# Swaps in a nanobody against a CinA family protein

The target is a CinA family protein from Alteromonadaceae: MTYLKENTKTALESIAQFCIEKELSVSCAESCTAGGIAYALTEIEGASSWFKESYVTYANSAKMHLVYVDEEILNKHGAVSEQTVVAMVKGCCARAAADIGISVSGIAGPGGGSEEKPVGTVWFAWSVAGEVVTAKQIFPGDRTAVRQAAIDFAITELAQQLIRR

The starting nanobody, numbered sequentially along its chain: QVQLQESGGGLVQPGGSLRLSCAASGSISSINFMGWYRQPPGKQREWVATILKNGNTNYADSVKGRFAISRDNAKNTVYLQMNDLKPEDTAVYYCNAFEGYDDSWGQGTQVTVSS

In silico complex, binder last:
């Protein structure tokens, strides 16, 4: 069961207020979170005024088809990489005509990890008016815990970036 | 990384038109996205328009129907045709290109819409 922390709920309210006041829109490209970010964003009543569409890019082919990630980026850097989430966020903003974007790609487990990219590794990108910030986290816990932590981090970090603007 | 140079800005009266150009230092035919952003006086940069490699275009709501982005791959140039200009369109306009995972930005060109 998806559970939103109180800090995440506060962050959602801040994002909604910012987007309504500035008349801006948000989209996202989600791999390991599988639409959980979009689900959380739409918990705010009236979200349809600033959140229109998003993309679940669970397979690499979906990253290419839906949000225009170059195959060479995926081949060279893998789906869980800074380069891939940067391409995902730029692609989702371009396709959705969105002012703000979030992208997430990671290894929720229990399998799929490596020494270089252990289970719990999640890359993030945020795009605000074309300026991209990235982050990497390694979250503890099982598959559900990793996915939930990724959703919370993506949302709270976006709110912090918007506050600083 | 490609180098970008904007031109075509200037002073124009409300209701007037301008055409901005963004000249690239190399081929643009393979560039995933090119676009225009603007920074109004005392405000943060905001998105204006994007053109994809396949020619599809998207616009911010504030300019939809008034602005048109286009690309000329033979001239390695992207254009922004701005019609029915309003005082709120006053800004420095920046060209952007994104290929692979790399962003490139121009230096900007000033557009001023005033009586």
């Amino acid at each position: 069961m998806t559970y939103l922390k109180e800090n995440t709920k506060t962050a959602l309210e801040s994002i909604a207020q910012f987007c309504i006041e500035k008349e801006l829109s948000v989209s996202c490209a989600e791999s390991c979170t599988a639409g959980g970010i979009a689900y959380a964003l739409t918990e705010i009543e009236g979200a349809s005024s600033w959140f229109k569409e998003s993309y679940v890019t669970y397979a690499n082919s979906a990253k290419m088809h839906l949000v225009y990630v170059d195959e060479e980026i995926l081949n060279k850097h893998g789906a869980v990489s800074e380069q891939t989430v940067v391409a995902m966020v730029k692609g989702c903003c371009a396709r959705a005509a969105a002012d703000i974007g979030i992208s997430v790609s990671g290894i929720a487990g229990p399998g799929g990890g490596s020494e270089e990219k252990p289970v719990g590794t999640v890359w993030f990108a945020w795009s605000v008016a074309g300026e991209v910030v990235t982050a990497k986290q390694i979250f503890p816990g099982d598959r559900t815990a990793v996915r939930q932590a990724a959703i919370d981090f993506a949302i709270t970090e976006l709110a912090q970036q918007l506050i600083r603007r | 990384q490609v180098q970008l140079q904007e031109s075509g800005g200037g002073l124009v009266q409300p209701g007037g038109s301008l055409r901005l150009s963004c000249a690239a230092s190399g081929s643009i035919s393979s560039i995933n996205f090119m676009g225009w952003y603007r920074q109004p006086p005392g405000k943060q940069r905001e998105w204006v328009a994007t053109i994809l490699k396949n020619g599809n275009t998207n616009y911010a709501d504030s300019v939809k129907g008034r602005f048109a982005i286009s690309r000329d791959n033979a001239k390695n140039t992207v254009y922004l045709q701005m019609n029915d200009l309003k005082p709120e369109d006053t800004a420095v306009y920046y060209c952007n290109a994104f290929e692979g995972y790399d962003d490139s930005w121009g230096q900007g060109t000033q557009v001023t819409v005033s009586s």

All structures and outcomes here are computed predictions, not laboratory measurements.

## Design 1: F33Y

Problem: The starting nanobody is the first reference. Its F33, in CDR1, rests against target residues Y68, K90, G91 and A94. What happens when a swap to tyrosine adds a hydroxyl?

Solution: The design comes out far behind in the prediction. Y33 keeps those neighbors and adds a hydrogen bond to the backbone of target V67. That bond probably cannot repay the cost of fitting a polar group into a snug site.

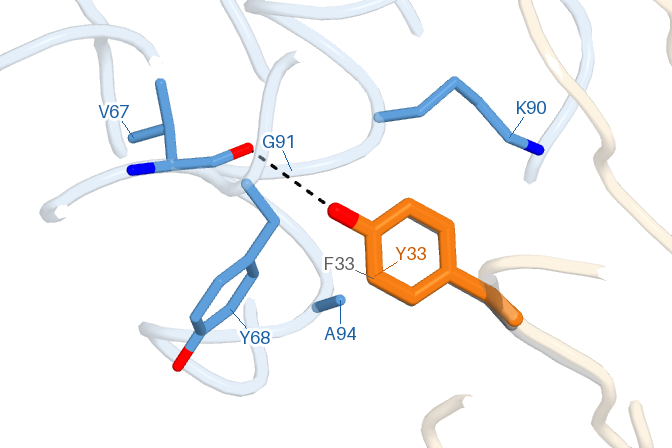
F33Y beside target V67, Y68, K90, G91 and A94, with the old side chain gray, the new one orange and target residues blue. Throughout, dashed lines are the polar contacts of just the one model drawn; a bond that most other predictions lack is treated as absent in the text.

## Design 2: N96D

Problem: Binder N96, in CDR3, only grazes K90 on a target helix. How does aspartate fare here?

Solution: This swap is predicted to stabilize the complex. D96 forms a salt bridge with K90, and the likely benefit is charge pairing with almost no change in size. The design becomes the reference.

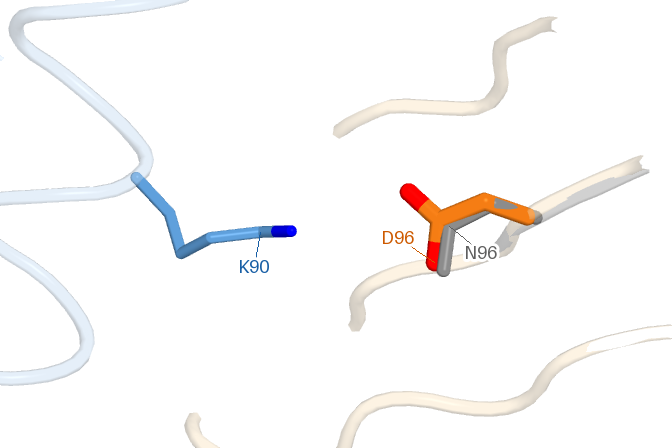
N96D with target K90.

## Design 3: F33D

Problem: Binder F33 lies against target Y68, K90, G91 and A94. What follows if it becomes aspartate, near that lysine?

Solution: A large destabilization is predicted, and the model cannot place the binder reliably. Aspartate presumably gives up the nonpolar contact and puts a charge where it is poorly solvated.

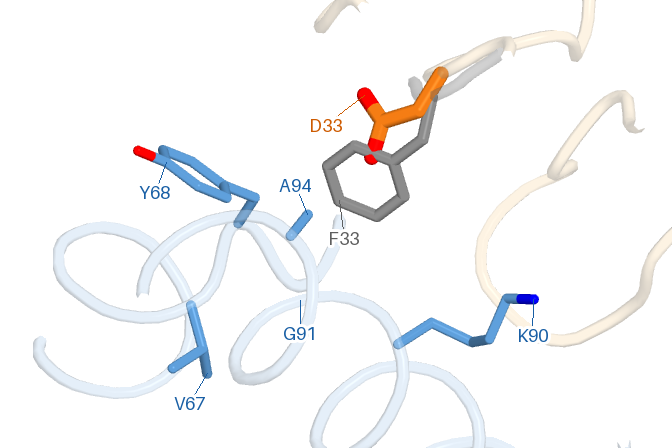
F33D laid onto the reference pose, with target V67, Y68, K90, G91 and A94.

## Design 4: G100I

Problem: G100, in the binder's CDR3, brushes target D70, I73 and A87. What does a branched, nonpolar isoleucine do here?

Solution: The prediction puts it far behind, with no dependable binding arrangement. Glycine may allow a loop shape or a close approach that isoleucine hinders.

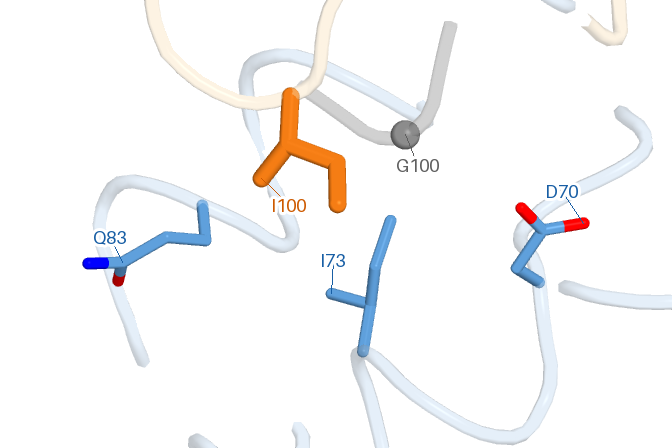
G100I with target D70, I73 and Q83.

## Design 5: G100A

Problem: Alanine adds just a methyl group to binder G100, which lightly contacts target D70, I73 and A87. How does it compare?

Solution: It comes out behind in the prediction, although A100 settles against target I73. A penalty for so small an addition suggests that glycine's backbone freedom matters.

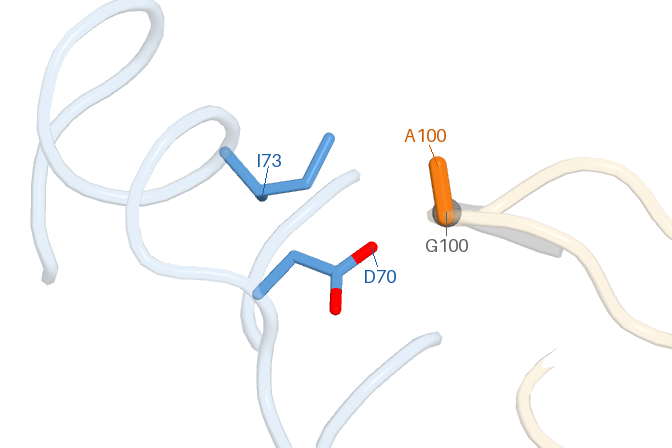
G100A with target D70 and I73.

## Design 6: F33W

Problem: Tryptophan offers a larger ring system than binder F33, which meets target Y68, K90, G91 and A94. What is its effect?

Solution: The swap is predicted to destabilize the complex greatly. W33 touches the same residues, so the contacts alone do not explain this. As with tyrosine, the larger and somewhat more polar side chain may fit poorly against the helix at G91 and A94.

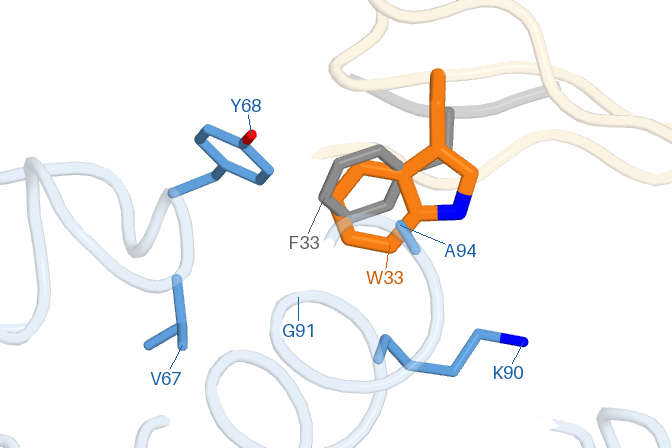
F33W with target V67, Y68, K90, G91 and A94.

## Design 7: F98I

Problem: Binder F98, in CDR3, covers V86, A87 and K90 on a target helix. How does isoleucine serve in its place?

Solution: This design falls far behind in the prediction. I98 retains only K90, and other binder residues shift. N32 trades its hydrogen bond to target D70 for simple contact, F33 moves from A94 to A87, Q44 loses packing against R165, and Y37 gains a hydrogen bond to K90. The broad ring probably helps seat the whole nanobody.

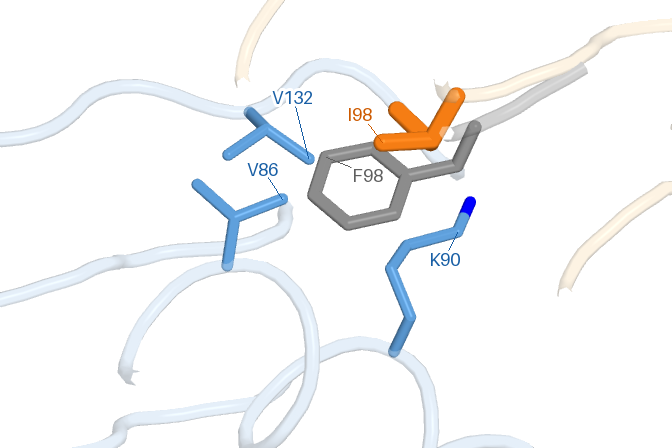
F98I with target V86, K90 and V132, the old binder laid onto the new pose.

## Design 8: G100R

Problem: Binder G100 makes glancing contact with target I73, A87 and the acidic D70. What happens with a positively charged arginine?

Solution: The prediction places it behind the reference. R100 lies along D70 and I73 without forming a salt bridge. Losing glycine's flexibility seems to outweigh the added contact.

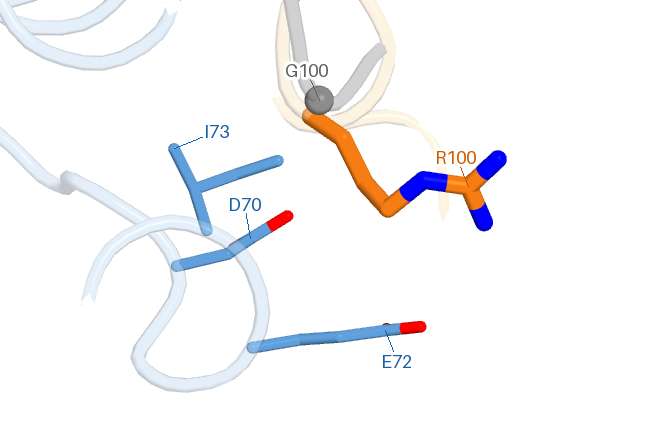
G100R with target D70, E72 and I73.

## Design 9: G100L

Problem: Leucine branches farther from the backbone than isoleucine. How does it fare in place of binder G100, at the edge of target D70, I73 and A87?

Solution: Strong destabilization is predicted. L100 reaches target D70, E72 and I73. Binder N58 gains a hydrogen bond to the backbone of target R95, while binder N32 loses its bond to D70. Any side chain here may strain the loop, with branched, nonpolar bulk especially awkward beside acidic residues.

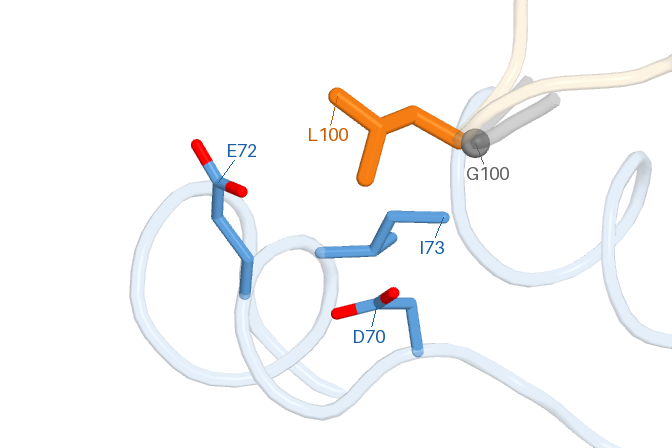
G100L with target D70, E72 and I73.

## Design 10: F98V

Problem: Valine is a much smaller nonpolar residue than binder F98, which spans target V86, A87 and K90. Where does this swap land?

Solution: It lands behind in the prediction. V98 touches only K90, and binder N32, F33, Y37 and Q44 rearrange as they do with isoleucine. Lost coverage of the helix is again the likely cause, though the contacts do not reveal why valine costs less.

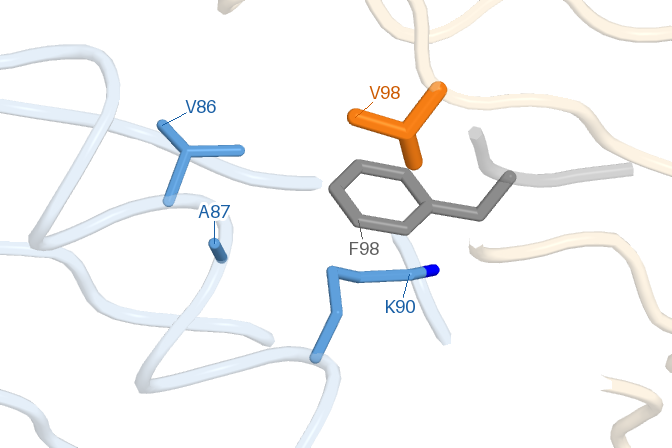
F98V with target V86, A87 and K90.

## Design 11: E99K

Problem: Binder E99, in CDR3, has no lasting contact with the target. What does reversing its charge with lysine do?

Solution: The design comes out ahead in the prediction and becomes the reference, carrying N96D and E99K. K99 makes no persistent contact either, so direct interactions do not explain the gain. Longer-range attraction to acidic target residues, or an effect on the loop's shape, is possible.

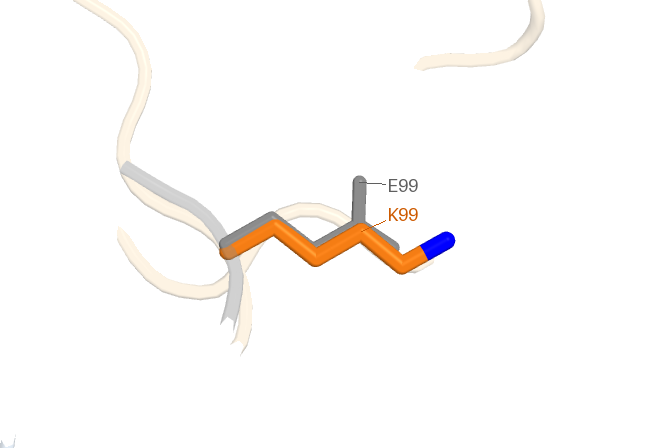
E99K, with no target residue close enough to be drawn.

## Design 12: F33I

Problem: Binder F33 sets an aromatic ring against target Y68, K90, G91 and A94. What happens with the smaller, aliphatic isoleucine?

Solution: The prediction is about level, so the reference keeps F33. I33 holds K90 and A94 but loses Y68 and G91. The backbone of binder G100 gains a hydrogen bond to target D70, while binder Y101 leaves V86. Position 33 apparently needs a compact, nonpolar side chain more than it needs a ring.

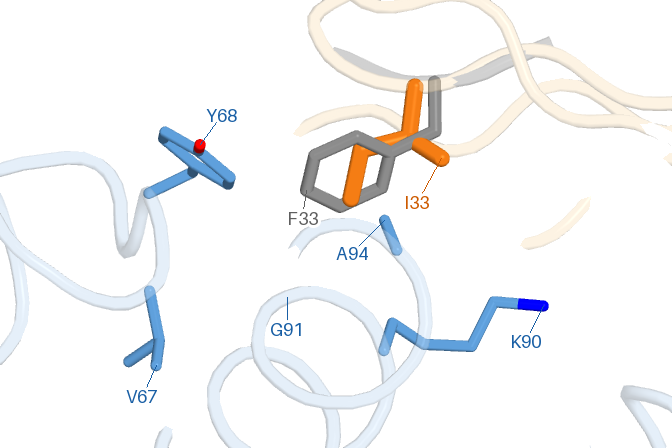
F33I with target V67, Y68, K90, G91 and A94.

## Design 13: F98Y

Problem: Tyrosine keeps the ring that binder F98 lays on target V86, A87 and K90, and adds a hydroxyl. How does it compare?

Solution: It is predicted to destabilize the complex severely, and the binder's placement becomes uncertain. The hydroxyl may lack room or a partner. Together with the isoleucine and valine swaps, this suggests a site closely matched to phenylalanine.

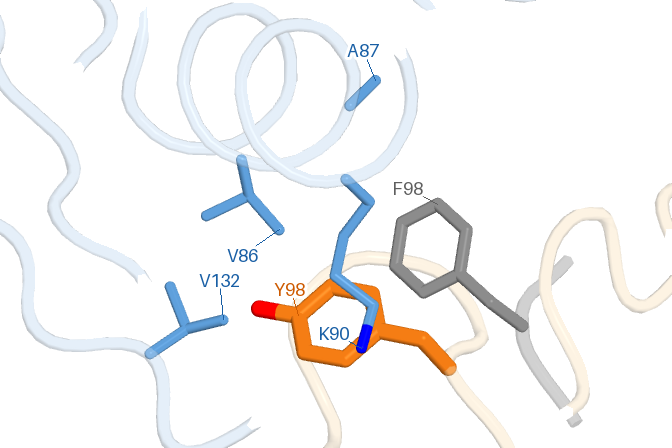
F98Y with target V86, A87, K90 and V132.

## Design 14: L52I

Problem: Binder L52, in CDR2, leans on Y68 in a target loop. What follows when isoleucine moves the branch closer to the backbone?

Solution: The swap is predicted to stabilize the complex, and it joins N96D and E99K in the reference. I52 touches both Y68 and A94. Binder N32 gains a hydrogen bond to the backbone of Y68, although binder Y101 loses contact with target V86. The new shape probably fits better between the target's loop and helix.

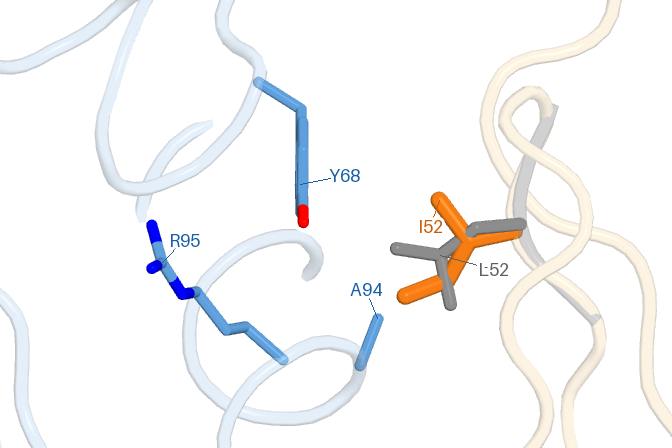
L52I with target Y68, A94 and R95.

## Design 15: Y101I

Problem: Binder Y101, in CDR3, now rests on target I73 and Q83. What is the effect of isoleucine here?

Solution: In the prediction, the design trails by a wide margin. I101 contacts E82 and Q83, losing I73. Binder K53 gains a salt bridge to target D70, but N32's hydrogen bond there gives way to simple contact. Binder F33 and Q44 also lose packing against A94 and R165, respectively. Tyrosine's reach across to I73 may steady the overall pose.

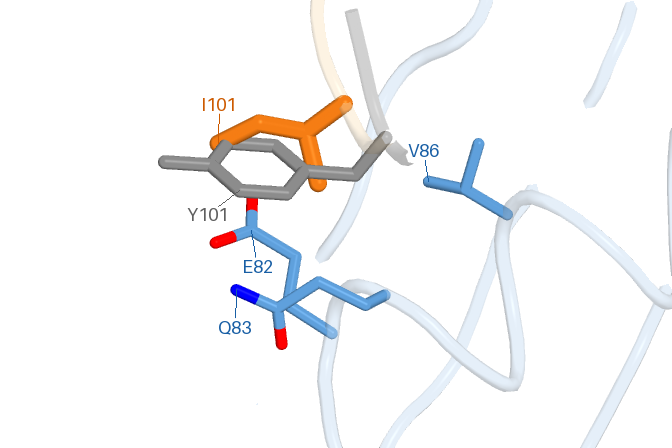
Y101I with target E82, Q83 and V86, the old binder laid onto the new pose.

## Design 16: N58M

Problem: Binder N58, in CDR2, hydrogen-bonds to the backbone of target A94 and touches A97. How does a longer, nonpolar methionine fare?

Solution: It comes out far behind in the prediction, and the reference stands. M58 lies against target R95 and keeps neither earlier interaction. Its side chain cannot donate a hydrogen bond, which probably leaves the backbone at the helix end without a useful partner.

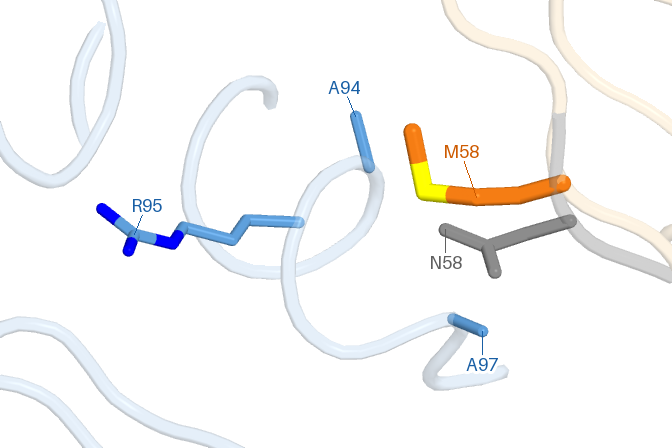
N58M with target A94, R95 and A97.

## The resulting nanobody

The best design carries L52I, N96D and E99K. It comes out far ahead of the start in the prediction, with a confidently modelled interface.

Its sequence is: QVQLQESGGGLVQPGGSLRLSCAASGSISSINFMGWYRQPPGKQREWVATIIKNGNTNYADSVKGRFAISRDNAKNTVYLQMNDLKPEDTAVYYCDAFKGYDDSWGQGTQVTVSS

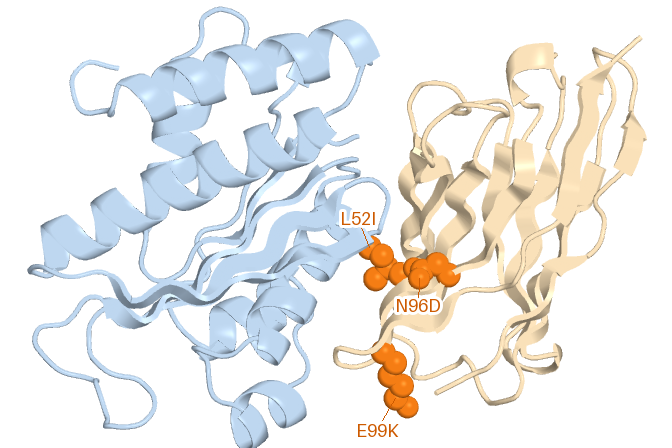
The whole final complex, with the target pale blue, the binder pale orange and side chains that differ from the start as orange spheres.

## What this target wants from a binder

The predictions favor close nonpolar contact along the target helix that includes V86, A87, K90, G91 and A94. Binder position 98 prefers phenylalanine, position 33 takes phenylalanine or isoleucine, and position 52 favors isoleucine between target Y68 and A94. At 101, tyrosine is favored for spanning target I73 and Q83.

Polar partners surround this core. Target K90 pairs with binder D96 and D103, and binder N58 bonds to the backbone of A94. Binder N32 bonds to D70 and the backbone of Y68, while framework residues Y37, Q44, R45, W47 and W105 extend the modelled interface. Those framework residues, N32 and D103 are never swapped, so their preferences remain open. Within CDR3, the predictions favor glycine at 100 and lysine over glutamate at 99.

They disfavor larger or polar residues at 33, a hydroxyl or smaller branched residue at 98, every side chain tried at 100, isoleucine at 101 and methionine at 58. An added contact or hydrogen bond is not enough on its own to improve predicted binding.